Mutating a minibinder against an Aeromonas AfaD family invasin

The target is an AfaD family invasin from Aeromonas, possibly a single domain of the full protein. Its site consists mainly of two β-strands and their neighboring loops. The 90-residue minibinder pairs a strand with each and lays a helix alongside. Every structure and binding outcome here is a computer prediction, not a measurement.

Target sequence: MAQLESPRVQDGHLLGRGRVMCGADHARFRVWMAPEYLAPDQQSYILTLVESQQARLQIRLQGHGWQKALPSESGIVRSGSESSAVFDIVAHGEQQILPGIYRLRVSGTCL

Starting binder: LNAIIIFILLLDPGVLRVSENPNGGPVEAAAELRIPPNIYEAELDEEDAEELLREAREQIKDLPEDERREVIENAREMIEEAREELRRQR

Here is the predicted structure of the unmutated complex.
């Protein structure tokens, strides 16, 4: 059964994966997106379709071993001194996603 | 404080992004997440995987050899994991 309609995804559907690699001593990893992307719940981010500001895609950053940062800082942190840490980019909530291009910008650092 | 981010977008697995900040501060990775009309048809075959690695090598050509080697090893692992995940989601 395949209908040609906008993709529907469930909460937590994996959209992408990232890895932060650290070359120096550190105790934590942090990844985040800029505050202008924050959703009202301050726990997720809203991307907009490049060709239409009315189409939105809500995502969150997560992964095993990561904890949410304070609301004022958004993003996630993971304690550890491993040389790298993997994080997931997933759909936040069940939603229909209009096909097209959404810009994704993620920042990361070793602390 | 040097960080490198490697990115794979599963709904368009032909996108792999490597970003670094040579000054040792935070790194920002930007990519275009392309949502296809049928997300269940996404695939990443062996030829696609080799092309992603070739693109990764070009993106990091200015890094020292030991860092380039480490980034490529990590990218290879991430690509294999993405291939397994796409198979599970189909």
């Amino acid at each position: 059964m395949a209908q040609l309609e906008s993709p529907r995804v469930q909460d937590g559907h994996l959209l992408g994966r990232g890895r932060v690699m650290c070359g120096a001593d550190h105790a934590r990893f942090r990844v985040w997106m800029a505050p202008e992307y924050l959703a009202p719940d301050q726990q997720s981010y809203i991307l907009t379709l490049v060709e239409s500001q009315q189409a939105r895609l809500q995502i969150r950053l997560q992964g095993h071993g990561w904890q949410k940062a304070l609301p004022s800082e958004s993003g996630i942190v993971r304690s550890g001194s491993e040389s790298s840490a993997v994080f997931d980019i997933v759909a936040h909530g069940e939603q229909q996603i209009l096909p097209g291009i959404y810009r994704l910008r993620v920042s990361g650092t070793c602390l | 404080l040097n960080a490198i981010i490697i990115f794979i977008l599963l709904l368009d697995p032909g996108v792999l992004r490597v970003s670094e900040n040579p000054n040792g501060g935070p790194v920002e990775a930007a990519a275009e997440l392309r949502i296809p009309p049928n997300i269940y048809e996404a695939e990443l075959d062996e030829e696609d995987a080799e092309e992603l690695l070739r693109e990764a090598r070009e993106q990091i050509k200015d890094l020292p050899e030991d860092e380039r080697r480490e980034v490529i090893e990590n990218a290879r692992e991430m690509i294999e994991e993405a291939r397994e995940e796409l198979r599970r989601q189909r």

Initially, the binder's first strand follows target Leu15 to Gly23, its third strand follows target Gly100 to Gly108, and its second helix covers target Leu14, Arg19 and Met21. Each round mutates the binder's parent sequence, meaning the best design so far.

1. With isoleucine 5 to valine in the first strand and alanine 30 to phenylalanine in the third, the binder should come out level with the parent sequence. Val5 leaves target Ser107 and takes over the backbone hydrogen bond to target Met21 from binder Ile4, suggesting that the strand slides without obvious cost. Phe30 rests against target Arg105, as alanine does. Neither mutation is kept.

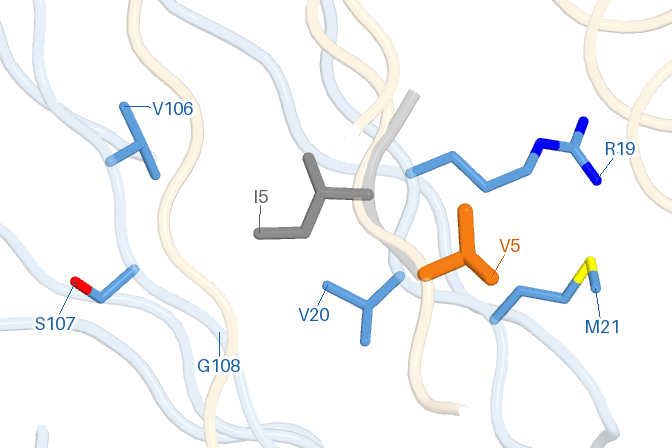
Isoleucine 5 to valine near target Met21 and Ser107, with the old side chain gray, the new one orange and target residues blue. The close-ups each come from a single predicted structure, whose polar contacts are dashed; only those that persist from model to model count as bonds in the text.

2. One would expect a variant with two loop mutations, leucine 10 to glutamine and tyrosine 40 to phenylalanine, to bind as tightly as the parent sequence. Polar Gln10 gives up leucine's contact with target Leu14 and its backbone bond to target Leu15, while position 40 only grazes target Arg8 either way. The contacts do not explain why these losses are tolerated. The parent stays.

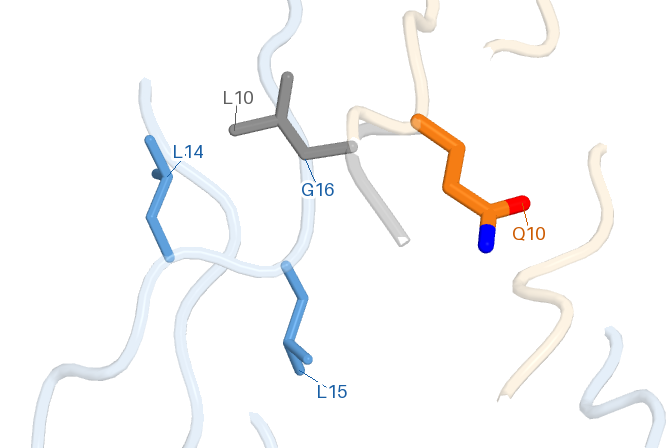
Leucine 10 to glutamine beside target Leu14, Leu15 and Gly16.

3. If the third strand takes on glutamate 28 to lysine and glutamate 32 to phenylalanine, engagement with the target will likely be preserved. Reversing the charge at 28 removes a salt bridge to target Arg105. Phe32 keeps glutamate's contact with target Ile101 and spreads onto target Val50 and Arg103, which may compensate. Both are set aside.

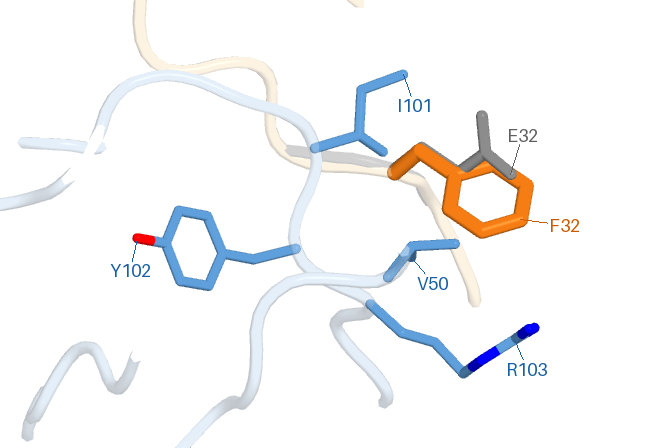
Glutamate 32 to phenylalanine with target Val50, Ile101 and Arg103.

4. Tested together, phenylalanine 7 to tyrosine and leucine 33 to phenylalanine are predicted to match the parent sequence. On the third strand, Phe33 extends beyond target Tyr102 into a hydrophobic patch of target Leu47, Leu57 and Leu104. The first strand slides, with Tyr7 leaving target Leu104 to pair with target Arg19. The patch appears to have room for a ring, but the pair is not retained.

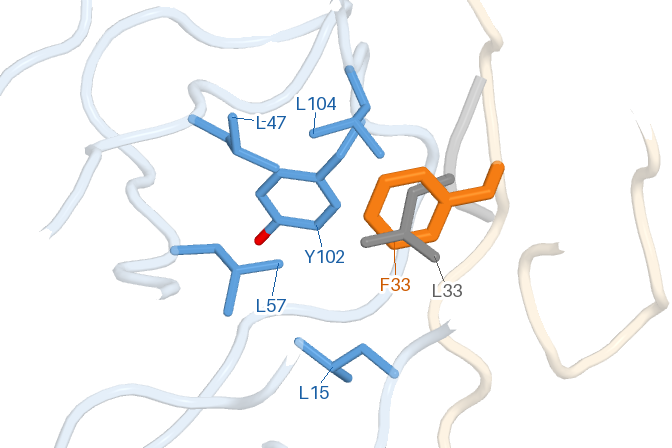
Leucine 33 to phenylalanine among target Leu47, Leu57, Tyr102 and Leu104.

5. The variant with isoleucine 5 to glutamine and methionine 78 to tyrosine is expected to bind far more weakly than the parent sequence. Gln5 leaves target Ser107 and bonds to the backbone of target Arg19 in place of binder Ile6. On the helix, Tyr78 loses methionine's close fit against target Gly18 and Arg19. Since rounds 1 and 4 tolerate strand shifts, the likelier costs are glutamine's polarity or tyrosine's shape. Both are discarded.

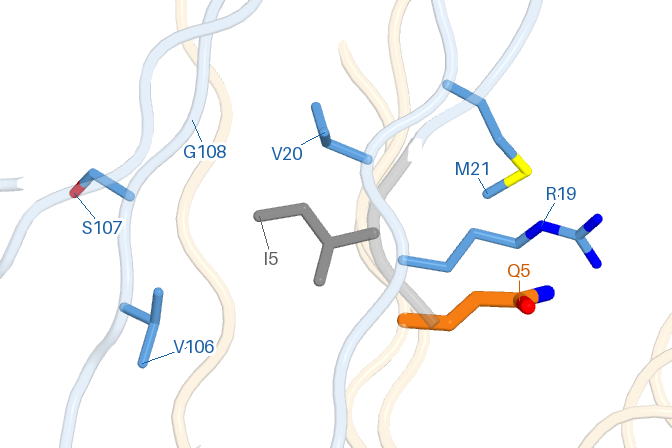
Isoleucine 5 to glutamine near target Arg19, Met21 and Ser107.

6. If the second helix takes on glutamate 70 to lysine and glutamate 85 to glutamine, predicted engagement is unchanged. Lys70 largely withdraws from target Met21, Gln85 still lies against target Leu14, and binder Gln89 reaches target His13 and Leu14. Neither glutamate forms a salt bridge with the target, which may be why their charges seem dispensable. The parent is unchanged.

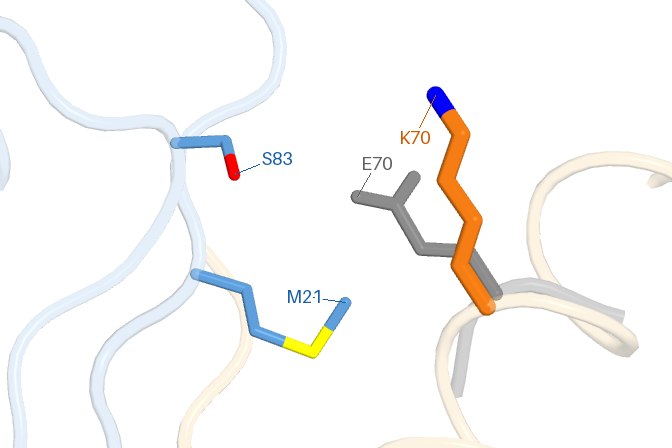
Glutamate 70 to lysine near target Met21 and Ser83.

7. Phenylalanine 7 to alanine with isoleucine 8 to histidine, both in the first strand, should come out behind the parent sequence. Ala7 no longer reaches target Leu104, while His8 keeps the backbone bond to target Arg17. Lost hydrophobic bulk is a plausible cause, as is the loss of isoleucine's β-branching, which favors strands. Neither is carried forward.

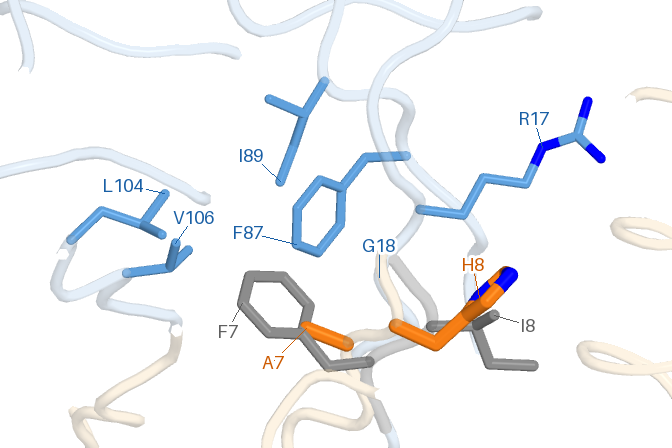
Phenylalanine 7 to alanine and isoleucine 8 to histidine near target Arg17, Gly18 and Leu104.

8. One would expect the variant with isoleucine 4 to glutamate and proline 36 to isoleucine to bind much more weakly than the parent sequence. In the parent, Ile4 pairs with target Met21, and Pro36 sits in a loop lightly brushing target Pro7 and Pro99. The variant has no reliable modelled placement, so its contacts are unknown. A charge in the hydrophobic strand or a loosened loop could be responsible. Both are dropped.

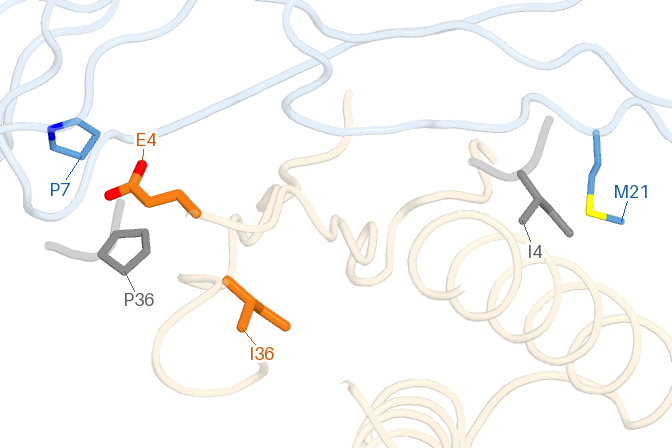
Isoleucine 4 to glutamate and proline 36 to isoleucine, overlaid on the parent's pose, with target Pro7 and Met21.

9. With leucine 33 to methionine in the third strand and asparagine 74 to aspartate in the helix, the binder's engagement will likely hold steady. Met33 keeps the backbone bond to target Tyr102 but loses the side-chain contact. Asp74 stays against target Arg19 and Met21 without asparagine's hydrogen bond to that arginine, and no salt bridge replaces it. The parent remains.

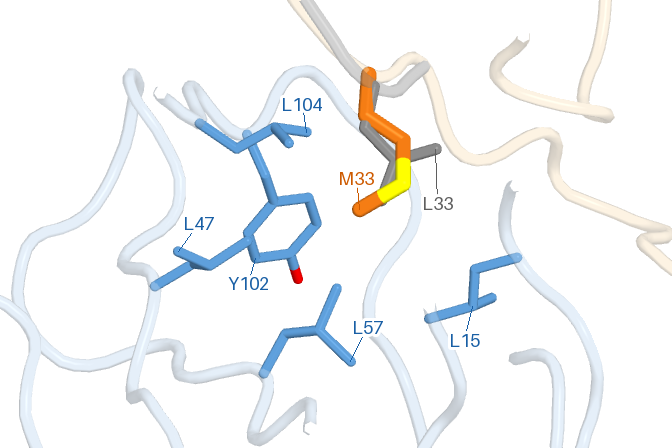
Leucine 33 to methionine near target Tyr102 and Leu104.

10. If leucine 1 to alanine and glutamate 70 to tryptophan are tested, they should finish even with the parent sequence. The terminal residue remains only loosely associated with target Ala24 and Cys110. Trp70 extends from target Met21 across Cys22 and Gly23, but binder Val71 loses its contact with that methionine. The large ring may mostly redistribute contact. Neither mutation is adopted.

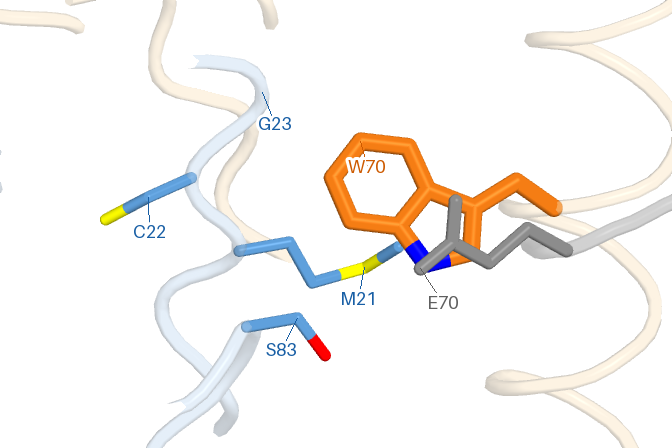
Glutamate 70 to tryptophan beside target Met21, Cys22 and Gly23.

11. A variant with leucine 10 to histidine and isoleucine 35 to arginine is expected to bind just as tightly as the parent sequence. His10 preserves leucine's contacts and adds target Gly16. At the end of the third strand, Arg35 trades target Tyr102 for Pro7 and Leu98, and hydrogen-bonds to the backbone of target Ile97. Its long aliphatic stem probably stands in for isoleucine. The parent is kept.

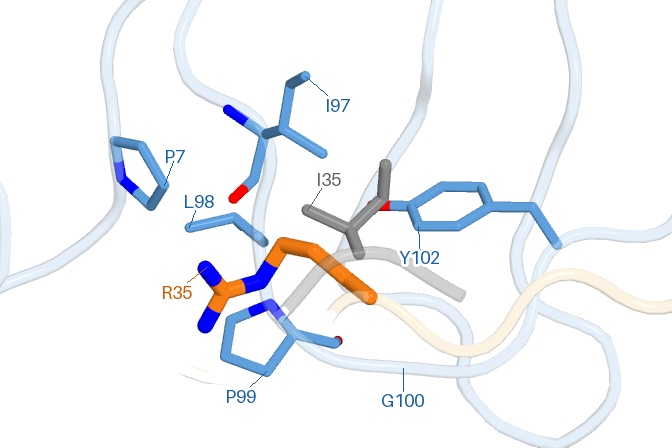
Isoleucine 35 to arginine among target Pro7, Ile97, Leu98 and Pro99.

12. If the binder takes on leucine 9 to phenylalanine and glutamine 89 to arginine, its engagement should stay about the same. Phe9, in the first strand, meets target Leu104 just as leucine does. At the helix end, Arg89 turns glutamine's glancing approach into hydrogen bonds with target His13 and the backbone of target Leu14. These bring no evident benefit in this pairing, and the parent stays.

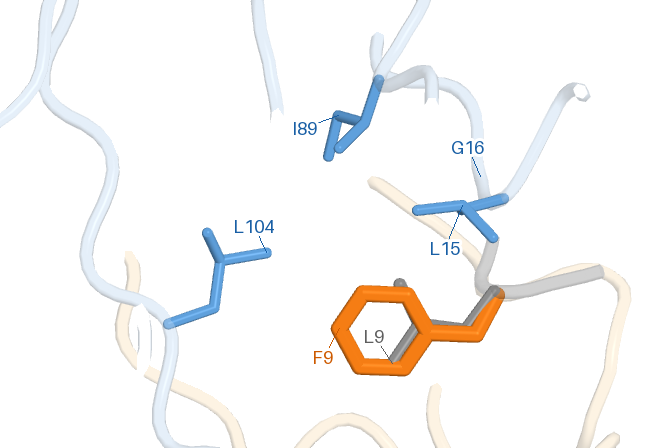
Leucine 9 to phenylalanine near target Leu15, Ile89 and Leu104.

13. Asparagine 2 to methionine with isoleucine 4 to valine should come out ahead of the parent sequence. Both positions keep their backbone bonds, to target Gly23 and Met21 respectively, and the smaller Val4 now nestles against that methionine. Binder Leu1 gains target Gly23, and binder Glu28 hydrogen-bonds to target Ser107. The start of the strand may seat more snugly, though neither mutation can be credited alone. Both enter the parent sequence.

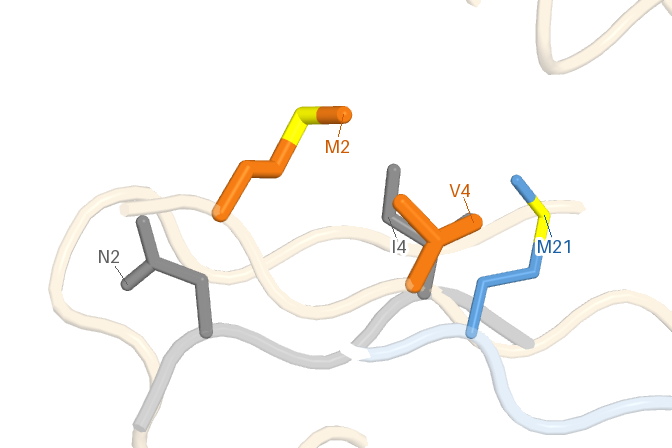
Asparagine 2 to methionine and isoleucine 4 to valine with target Met21.

14. One would expect the variant with isoleucine 5 to phenylalanine and isoleucine 8 to valine to bind more weakly than the new parent sequence. In this parent, Ile5 fits among target Val20, Phe87 and Val106. Phe5 loses that fit, suggesting the ring is too bulky, and Val8 loses the backbone bond to target Arg17. The third strand also loosens around target Ser107 and Gly108. Both mutations are dropped.

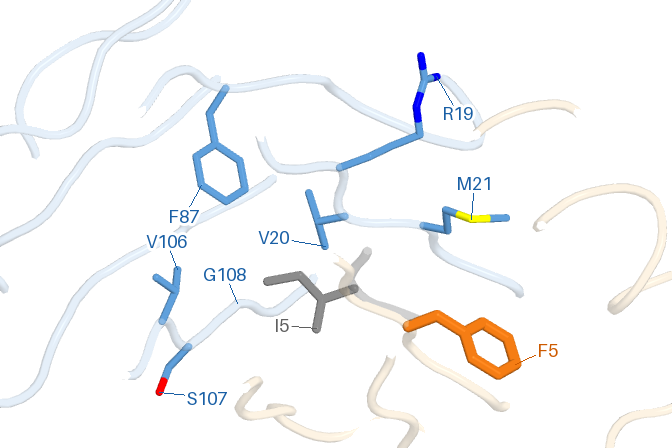
Isoleucine 5 to phenylalanine near target Val20, Phe87 and Val106.

15. If the binder takes on valine 18 to isoleucine and glutamine 89 to arginine, its engagement will likely be enhanced. Position 18, in the second strand, has no lasting target contact before or after. Arg89 repeats its hydrogen bonds to target His13 and Leu14 and now also lies against the histidine. Given round 12, arginine may not suffice alone, and Ile18 could help through the binder's own fold. Both join the parent sequence.

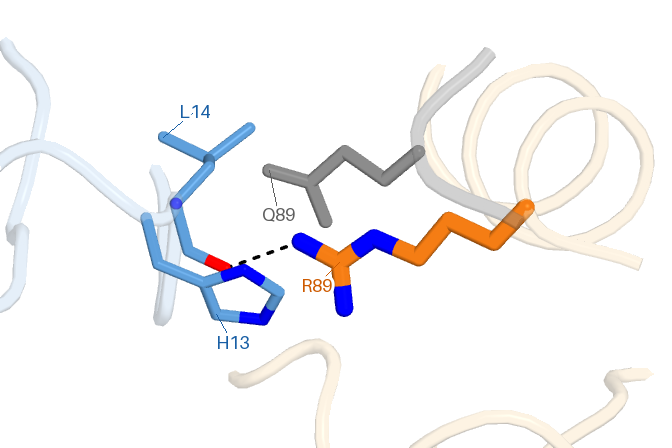
Glutamine 89 to arginine beside target His13 and Leu14.

16. When valine 4 to phenylalanine and glutamate 32 to isoleucine are tested, they should trail the parent sequence. Phe4 retains valine's contacts with target Met21, but farther along the strand, binder Phe7 and Ile8 lose side-chain contact with target Val106 and Arg17. Ile32 still meets target Ile101 but cannot form this parent's salt bridge to target Arg103. Since round 3 tolerates an uncharged residue at 32, bulk at 4 is a reasonable suspect. Neither is kept.

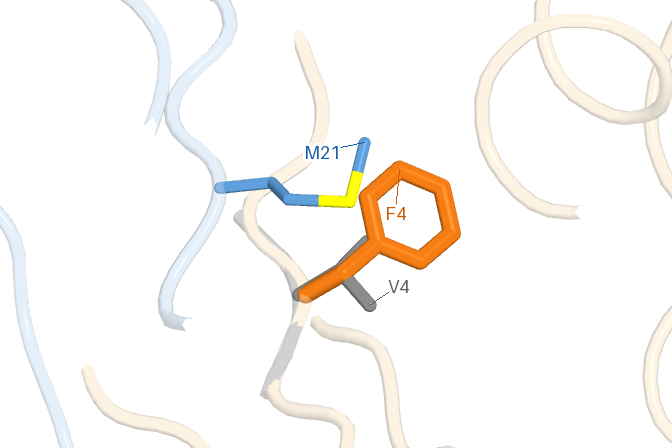
Valine 4 to phenylalanine beside target Met21.

17. The variant with proline 26 to alanine and asparagine 74 to aspartate is expected to bind less tightly than the parent sequence. In the loop before the third strand, Ala26 trades target Thr109 for Trp32. Asp74 forms a salt bridge with target Arg19 but leaves target Met21, and the first strand slips in register. Aspartate is tolerated in round 9, so losing proline's rigidity may matter more, although the backgrounds differ. The parent stays.

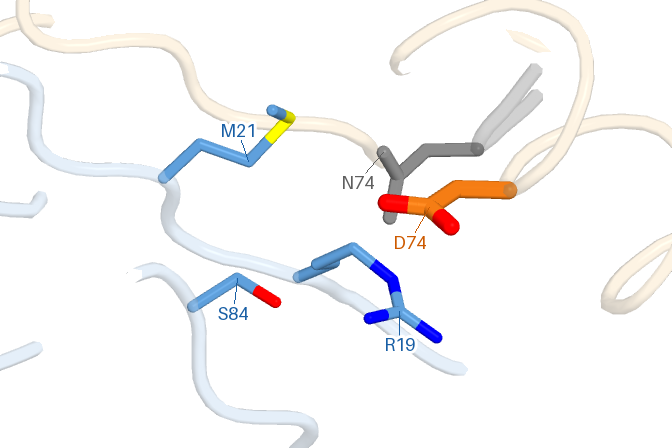
Asparagine 74 to aspartate near target Arg19, Met21 and Ser84.

18. If the binder takes on isoleucine 8 to tryptophan and glutamate 70 to isoleucine, its engagement will likely be impaired. Trp8 keeps the backbone bond to target Arg17 and adds target Gly16, while Ile70 scarcely reaches target Met21. Round 6 tolerates a similar loss at 70, which tentatively points to position 8, though its contacts offer no explanation. Both are discarded.

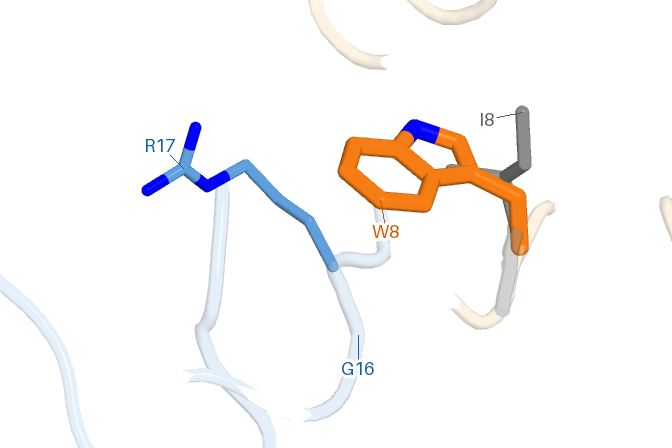
Isoleucine 8 to tryptophan beside target Gly16 and Arg17.

19. Tested together in the first strand, phenylalanine 7 to leucine and leucine 9 to isoleucine should outperform the parent sequence. Leu7 keeps target Val106 and adds target Phe87. Ile9 draws back from target Leu104, and binder Leu33 moves onto it from target Tyr102. Aliphatic side chains may share this hydrophobic space better, though the two effects are not separated. Both are carried forward.

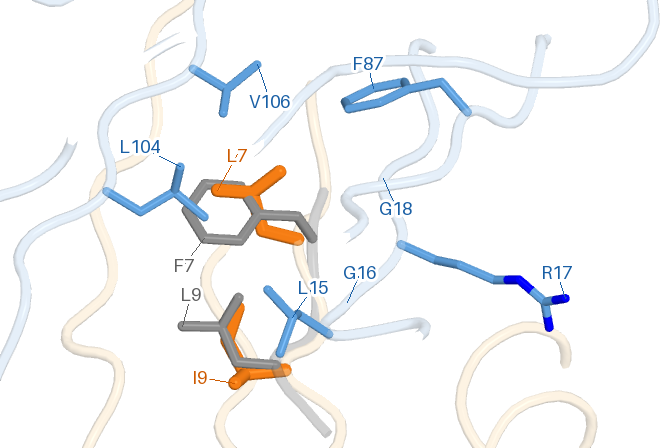
Phenylalanine 7 to leucine and leucine 9 to isoleucine near target Phe87, Leu104 and Val106.

The best design is the round 19 variant, carrying Met2, Val4, Leu7, Ile9, Ile18 and Arg89. It is predicted to bind far better than the starting design, with a confidently modelled interface.

Final binder: LMAVIILIILLDPGVLRISENPNGGPVEAAAELRIPPNIYEAELDEEDAEELLREAREQIKDLPEDERREVIENAREMIEEAREELRRRR

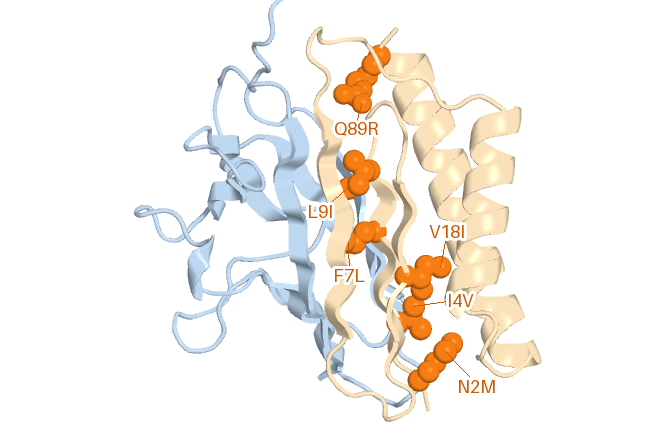
The final complex, with the target pale blue, the binder pale orange and side chains that differ from the start as orange spheres.

The predictions favor a binder that pairs with both target strands. Binder positions 2, 4, 6, 8 and 10 form backbone bonds from target Gly23 to Leu15, and positions 27, 29, 31, 33 and 35 do so from target Gly108 to Gly100. On the first strand, the favored side chains are modest and aliphatic: valine at 4 against target Met21, isoleucine at 5 and leucine at 7 against target Phe87 and Val106, and isoleucine at 8 beside target Arg17.

Around this core, the favored design has Leu33 against target Leu104 and polar partners for exposed residues: Glu28 for target Arg105, Asn74, Glu77 and Glu81 for target Arg19, and Arg89 for target His13. Positions 10, 28, 33, 35 and 85 accept varied chemistry, and extra contacts alone do not reliably improve predicted binding.

The predictions discourage charge or a ring at 4, glutamine or a ring at 5, alanine at 7, and replacing Ile8, Pro26, Pro36 or Met78. Each warning comes from paired mutations, so blame for any single residue remains an inference.